# Reading the interface between a minibinder and CbiX

Our target is CbiX, a bacterial protein of cobalamin biosynthesis. The site combines loops that carry aromatic and aliphatic side chains with neighbouring helices that mix hydrophobic and charged residues.

Here is the target sequence: MKAILILAHGSREKETLETLHKVTDMTKVQLPEVLIETAYMEFCDINLEKGLDMLIEKGADDITVVPYFLFEGIHIREDIPGEIKEYLEKHPGIKVTLGNTLGADPRLADVLADRIREAL

We start from this helical minibinder of 94 residues: NAHDQEIMPIVRFWAAVLKGLLAELEKSDTPDAKRLAGAIREILAIDEKIEAVYAAGGGEEGQKLLDRLMYEWNKKMTQFIAQVIVELPENRNQ

Backbone model:
């Protein structure tokens, strides 16, 4: 079964973390037939490994990790692929692919501008 | 390095977006406008450091600092985006 793991930065600030959860939950609402979990790079119990474990427990065997980042900094290039490789060594028969970052997306910039102008 | 050359256009795209939004926000005195402007100024301060370190180049120490600044910038930007998307529609909640 295919599944998605959204990977974001964690936060020690409860309000910031709740805001991140709400954004990723909006994706789940738009894709109700897709198994989606959210995991965090730091400060949260649901890290990358735990997020993958949760999806496998629900029957996933083909997982795409979707990074909630704007670009491939050192963590996307090195740390996350390394953790995925170690995970796959312990879970034969599972496929994990790292998806694309958000990038310089004009559609996202347009949404931000619209929302900010509404609040002026 | 070559990865940085691919990243800098993304950083510069968003810096330009933020500067434009900041200019609009500075025309407003609402609490939301002030809060958002403050968040943008914090991010643009990191942009300035990134540009300075990137222009200087400078070996292993320069690269470590650049990596740390880009990590912090990436984090603050994604949290800012989330804040705008979630909190501004929440102004419509009762």
């Amino acid at each position: 079964m295919k599944a998605i793991l959204i990977l974001a930065h964690g936060s020690r600030e409860k309000e910031t973390l709740e805001t991140l959860h709400k954004v990723t939950d909006m994706t789940k609402v738009q894709l109700p037939e897709v198994l989606i979990e959210t995991a965090y790079m730091e400060f949260c119990d649901i890290n990358l490994e735990k997020g993958l474990d949760m999806l496998i427990e629900k029957g996933a065997d083909d997982i795409t990790v979707v990074p909630y980042f704007l670009f491939e900094g050192i963590h996307i290039r090195e740390d996350i692929p390394g953790e995925i490789k170690e995970y796959l060594e312990k879970h034969p028969g599972i496929k994990v692919t790292l998806g694309n970052t958000l990038g310089a997306d004009p559609r996202l910039a347009d949404v931000l501008a619209d929302r900010i102008r509404e609040a002026l | 390095n070559a990865h940085d050359q691919e990243i800098m256009p993304i950083v510069r795209f968003w810096a330009a977006v933020l500067k434009g939004l900041l200019a609009e926000l500075e025309k407003s005195d609402t609490p939301d406008a002030k809060r958002l402007a403050g968040a943008i100024r914090e991010i643009l301060a990191i942009d300035e450091k990134i540009e300075a370190v990137y222009a200087a180049g400078g070996g292993e120490e320069g690269q470590k600092l650049l990596d740390r600044l880009m990590y912090e910038w990436n984090k603050k930007m994604t949290q800012f985006i989330a804040q705008v998307i979630v909190e501004l529609p929440e102004n419509r909640n009762q």

All the structures and binding effects we discuss are computed predictions, plausible but unmeasured. Each candidate makes its replacements in the binder, working from the running best.

## Around the target's Phe71 loop

We begin with p.Val11Thr and p.Met70Arg, and the candidate is level with the starting design by the score. Both binder positions lie against the target's Phe71 before and after. That ring apparently tolerates more polar neighbours, perhaps because threonine and arginine still offer it some hydrocarbon. We keep the starting design.

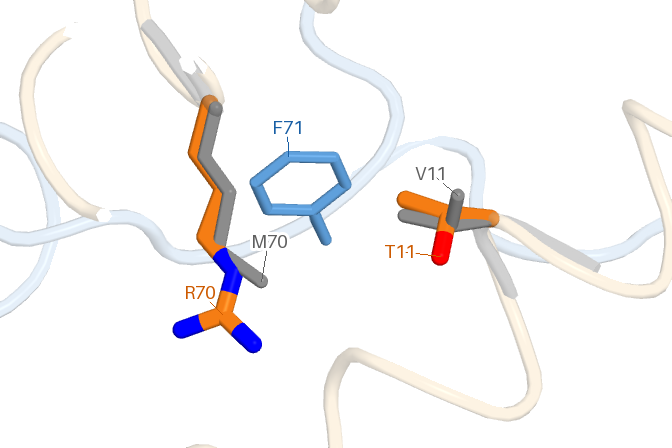
Here are p.Val11Thr and p.Met70Arg beside the target's Phe71, with old side chains gray, new ones orange and target residues blue. These views use one predicted model apiece and draw its polar contacts as dashes; only those that persist from model to model count as bonds in the text.

Next come p.Met70Tyr and p.Asn74Asp in helix 3, a pair that is superior by the score. The binder's Tyr70 now offers an aromatic partner to the target's Phe71. Its Asp74 keeps the hydrogen bonds to the backbone of target Leu70 and Phe71, and adds contact with target His9. Ring packing or a charged hydrogen-bond acceptor could each help, but we cannot separate them here. Both replacements go forward.

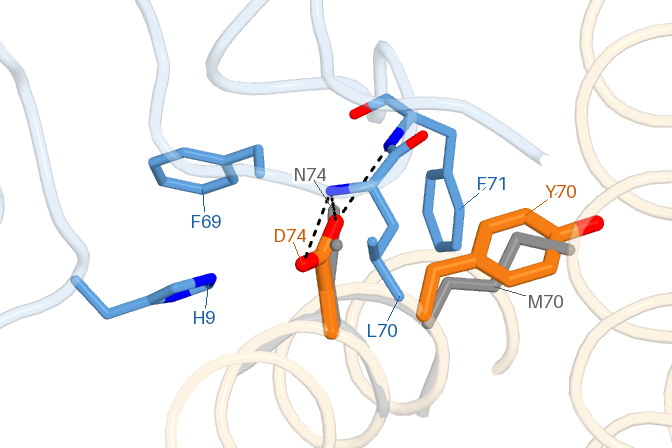
We see p.Asn74Asp and p.Met70Tyr with the target's His9, Phe69, Leu70 and Phe71.

With p.Val11Trp in helix 1, the candidate is inferior by the score. Valine rests against the target's Phe71, whereas tryptophan only grazes it. The indole is probably too bulky to settle there, and valine stays.

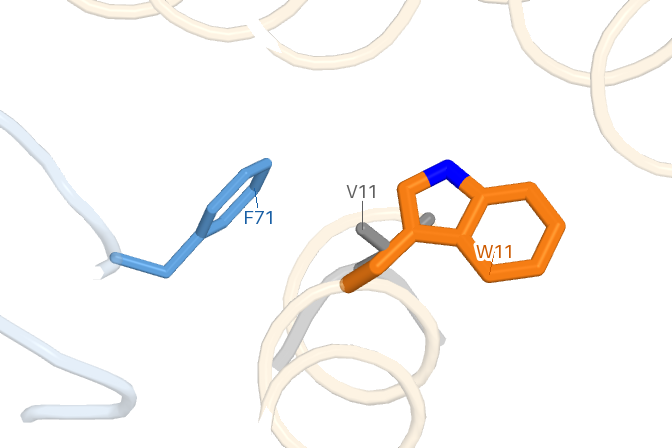
This is p.Val11Trp next to the target's Phe71.

## A binder loop and the middle of helix 1

Now take p.Gly59Asp, which is essentially tied with the running best. Neither residue makes lasting contact with the target from this binder loop, so the new charge presumably has little to act on. We retain glycine.

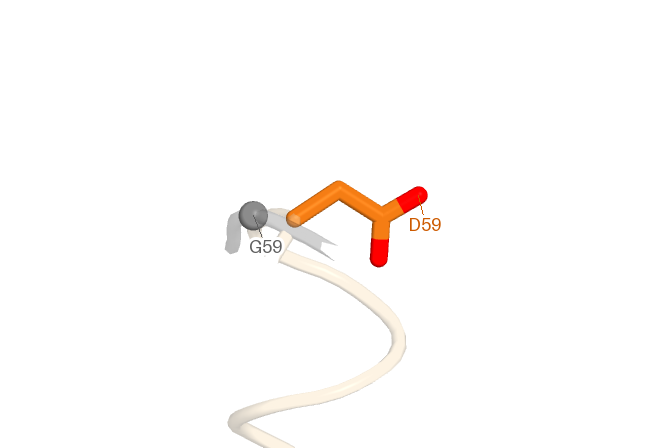
The replacement p.Gly59Asp appears with no target residue close enough to draw.

The replacement p.Trp14Phe proves superior by the score. Tryptophan touches the target's Leu70, Leu108, Ala109 and Leu112 and donates a hydrogen bond to its Gly103 backbone. Phenylalanine gives up that bond and sits among target Leu70, Ala104 and Leu108. Farther along, the binder's Glu24 loses its salt bridge to target Arg117, while Glu24 and binder Ser28 reach target Leu120. The smaller ring may let the whole helix seat more comfortably. This becomes the running best.

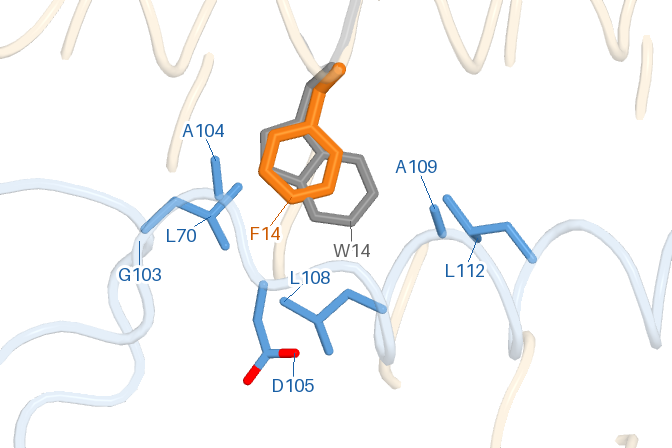
Around p.Trp14Phe are target residues including Leu70, Gly103, Ala104 and Leu108.

## Along the binder's helix 3

Combining p.Gln79Asn with p.Gln83Tyr gives a candidate that is inferior by the score. The binder's shorter Asn79 still touches target Thr16 but loses the hydrogen bond to the target's Gly10 backbone. At binder position 83, a hydrogen bond to target Thr19 gives way to a glancing contact. Either lost bond could matter, and we keep both glutamines.

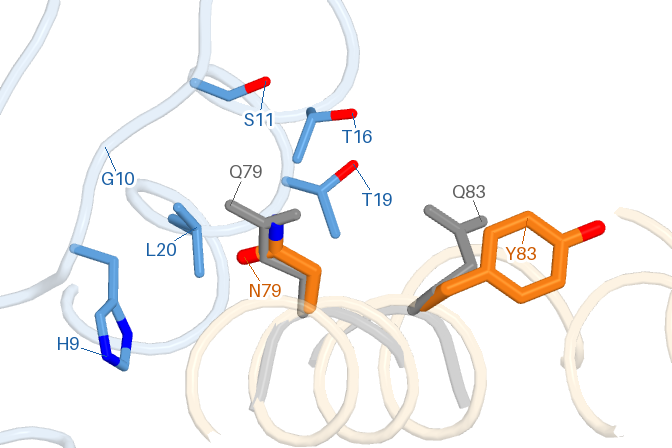
Here p.Gln79Asn and p.Gln83Tyr are shown near the target's Gly10, Thr16 and Thr19.

What about p.Asp74Asn with p.Val84Ala? This candidate is comparable by the score, so the running best stands. Asparagine preserves the bonds to the backbone of target Leu70 and Phe71. Alanine keeps valine's contact with target Arg115 but misses target Val111 and Leu112. This suggests that the charge at binder position 74 is dispensable, although the second replacement clouds the comparison.

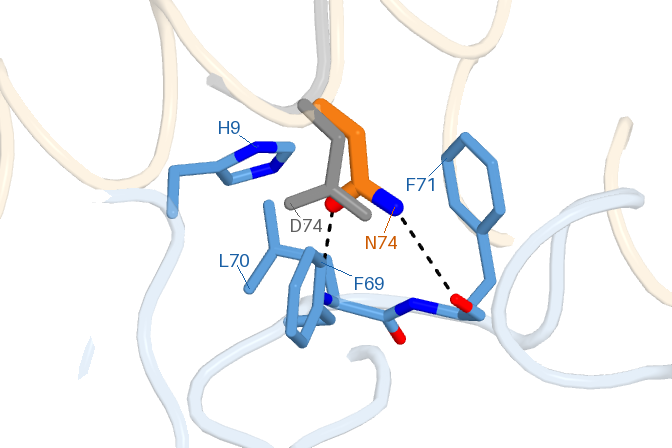
This view shows p.Asp74Asn with the target's His9, Phe69, Leu70 and Phe71.

The pair p.Gln83His and p.Val86Glu also comes out level by the score. Histidine moves a hydrogen bond from the target's Thr19 to its Thr16. Where valine simply touches target Thr19 and Lys22, glutamate forms a hydrogen bond and a salt bridge. The cost of taking polar groups out of water may offset these additions, and neither replacement is kept.

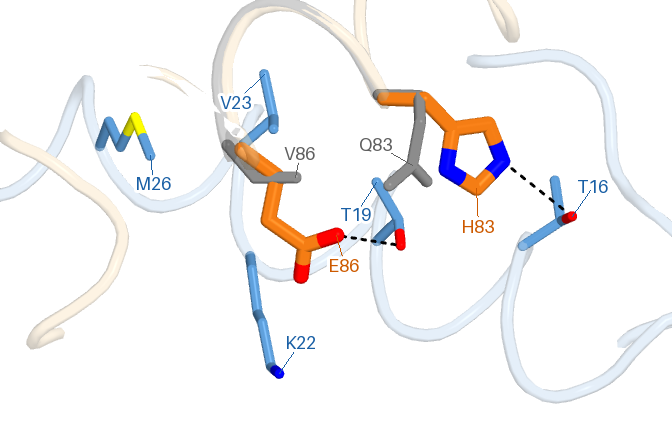
We see p.Val86Glu and p.Gln83His near the target's Thr16, Thr19 and Lys22.

## The patch around the target's Leu70 and Ala104

With p.Val11Ile, the candidate is about equal by the score. Isoleucine meets the target's Phe71 as valine does, so the extra carbon seems to fit without adding much. Valine remains.

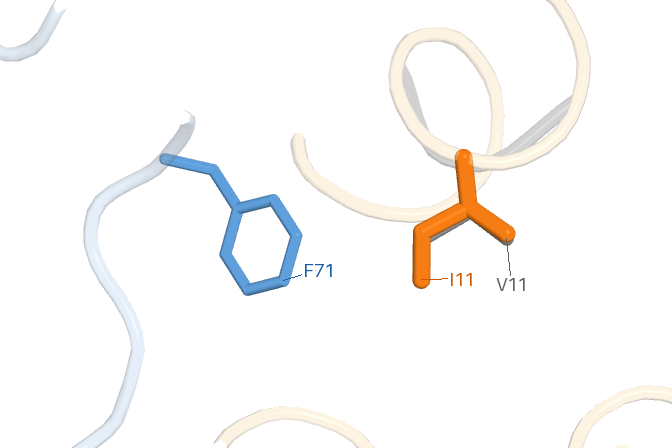
Here is p.Val11Ile beside the target's Phe71.

Putting p.Phe14Trp together with p.Thr78Val is inferior by the score. Tryptophan regains its bond to the target's Gly103 backbone, while the binder's Glu24 and Ser28 lose target Leu120. Valine keeps threonine's packing, but the backbone hydrogen bond with target Tyr68 disappears. The result agrees with our earlier comparison at position 14, though valine may contribute too. We drop both.

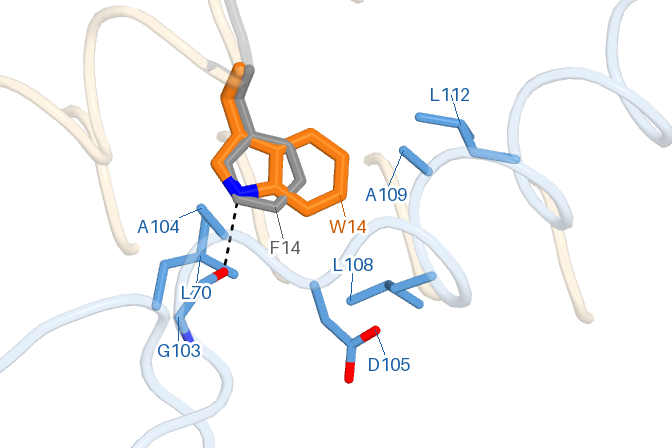
The replacement p.Phe14Trp is drawn among the target's Leu70, Gly103, Leu108 and Ala109.

By the score, p.Ile10Met is inferior. Methionine still reaches the target's Phe71 and Gly103 but loses its Ala104, and the binder's Phe13 loses target Ala109. A branched, less flexible side chain probably fills this spot better, and isoleucine stays.

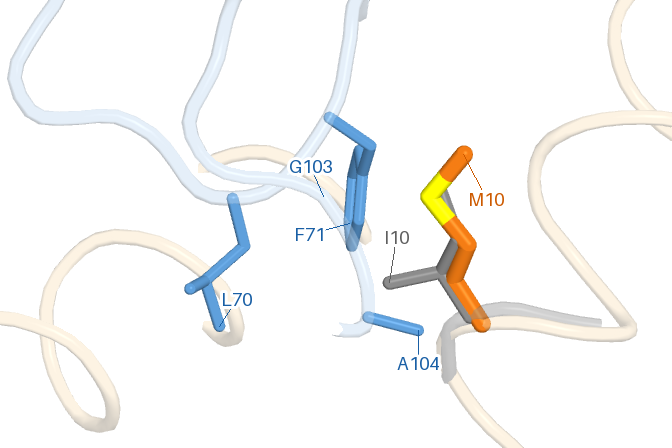
This is p.Ile10Met with the target's Leu70, Phe71, Gly103 and Ala104.

## The target's helices and adjoining loops

In helix 2 we try p.Ala33Phe, which is inferior by the score. Alanine scarcely reaches target Ala119, whereas phenylalanine lies against both it and target Leu120. However, the binder's Glu24 and Ser28 lose that leucine, and its Thr30 loses a hydrogen bond to the target's Ala119 backbone. The ring may be displacing useful neighbours, and we keep alanine.

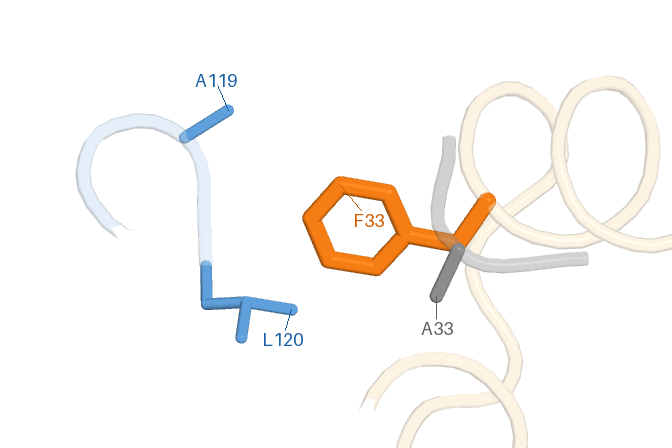
We see p.Ala33Phe beside the target's Ala119 and Leu120.

The candidate carrying p.Gln79Tyr and p.Leu88Trp is inferior by the score. Tyrosine touches the target's Thr16 and Thr19 but lacks glutamine's bond to its Gly10 backbone. Tryptophan keeps leucine's contact with target Asp114 and loses target Arg115. Either ring could be a poor fit, and neither goes forward.

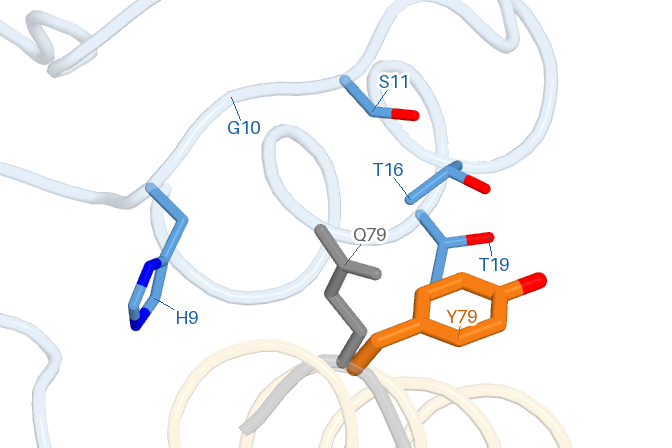
Here p.Gln79Tyr appears with the target's Gly10, Thr16 and Thr19.

Now p.Val86Thr: inferior by the score. Threonine keeps contact with target Lys22 but loses target Thr19, as does the hydrogen bond from the binder's Gln83. Polarity alone is an unlikely explanation, since glutamate is tolerated here alongside histidine at position 83. Losing the hold on target Thr19 fits both observations better. We retain valine.

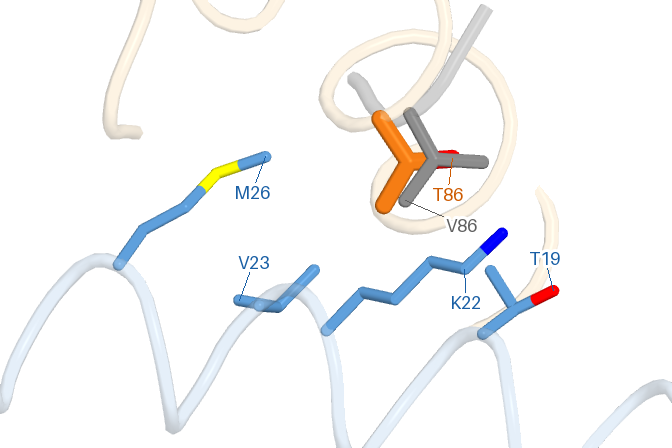
This view shows p.Val86Thr with the target's Thr19, Lys22, Val23 and Met26.

With p.Trp73Phe and p.Pro89Glu, both in helix 3, the candidate is superior by the score. Phenylalanine touches the target's Leu70 and Phe71 just as tryptophan does, so those contacts explain little. Binder position 89 switches from target Glu118 to target Met26, and the binder's Glu90 gains a salt bridge with target Lys22. Removing proline may let the helix end rearrange, but neither replacement can claim the credit alone. Both enter the running best.

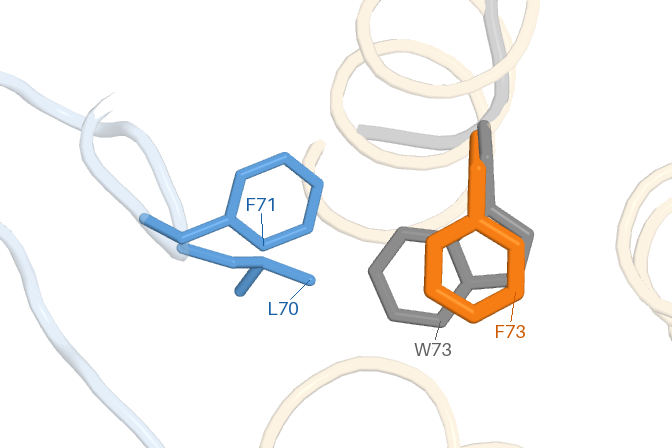
Here is p.Trp73Phe next to the target's Leu70 and Phe71.

Pairing p.Phe13Trp with p.Gly38Ala leaves us roughly level by the score. Tryptophan extends contact from the target's Ala104 and Asp105 to its Pro106 and Ala109, while the binder's Ile10 loses target Ala104, perhaps an even trade. Binder position 38, in helix 2, has no persistent target partner either way. Neither replacement is adopted.

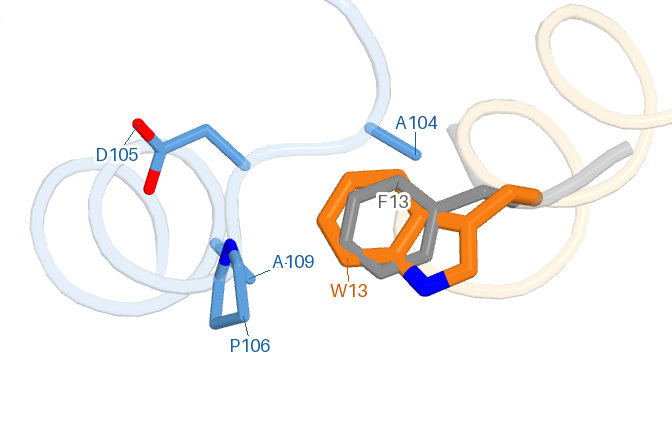
We see p.Phe13Trp with the target's Ala104, Asp105, Pro106 and Ala109.

## The whole interface

The overall best carries p.Trp14Phe, p.Met70Tyr, p.Trp73Phe, p.Asn74Asp and p.Pro89Glu. It is far superior to the start by the score, and its interface is predicted with confidence.

Its sequence is: NAHDQEIMPIVRFFAAVLKGLLAELEKSDTPDAKRLAGAIREILAIDEKIEAVYAAGGGEEGQKLLDRLYYEFDKKMTQFIAQVIVELEENRNQ

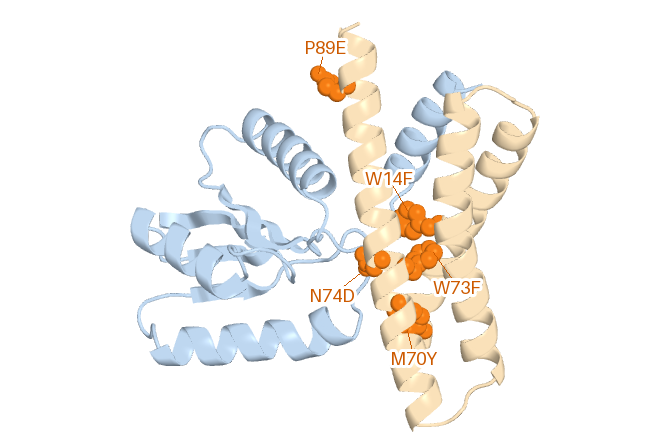
The whole complex shows the target in pale blue and the binder in pale orange, with side chains that differ from the start as orange spheres.

So what does this target want? Around its Leu70, Phe71 and Ala104, the predictions favor closely fitted hydrophobic residues: isoleucine at binder position 10, a compact branched residue at 11, and phenylalanine over tryptophan at 14. Tyrosine at 70, phenylalanine at 73 and, farther away, glutamate at 89 also belong to the favored design, though each arrives with a partner.

Along helix 3, the predictions favor preserving polar contacts: aspartate or asparagine at 74 for the target's loop backbone, glutamine at 79 for its Gly10, and residues at 83 and 86 that stay engaged with its Thr19. They argue against large rings at binder positions 11 and 33, and against changes that pull the binder's Glu24 and Ser28 away from target Leu120. For predicted binding, a side chain that fits and leaves its neighbours in place seems to matter more than one that simply adds contacts.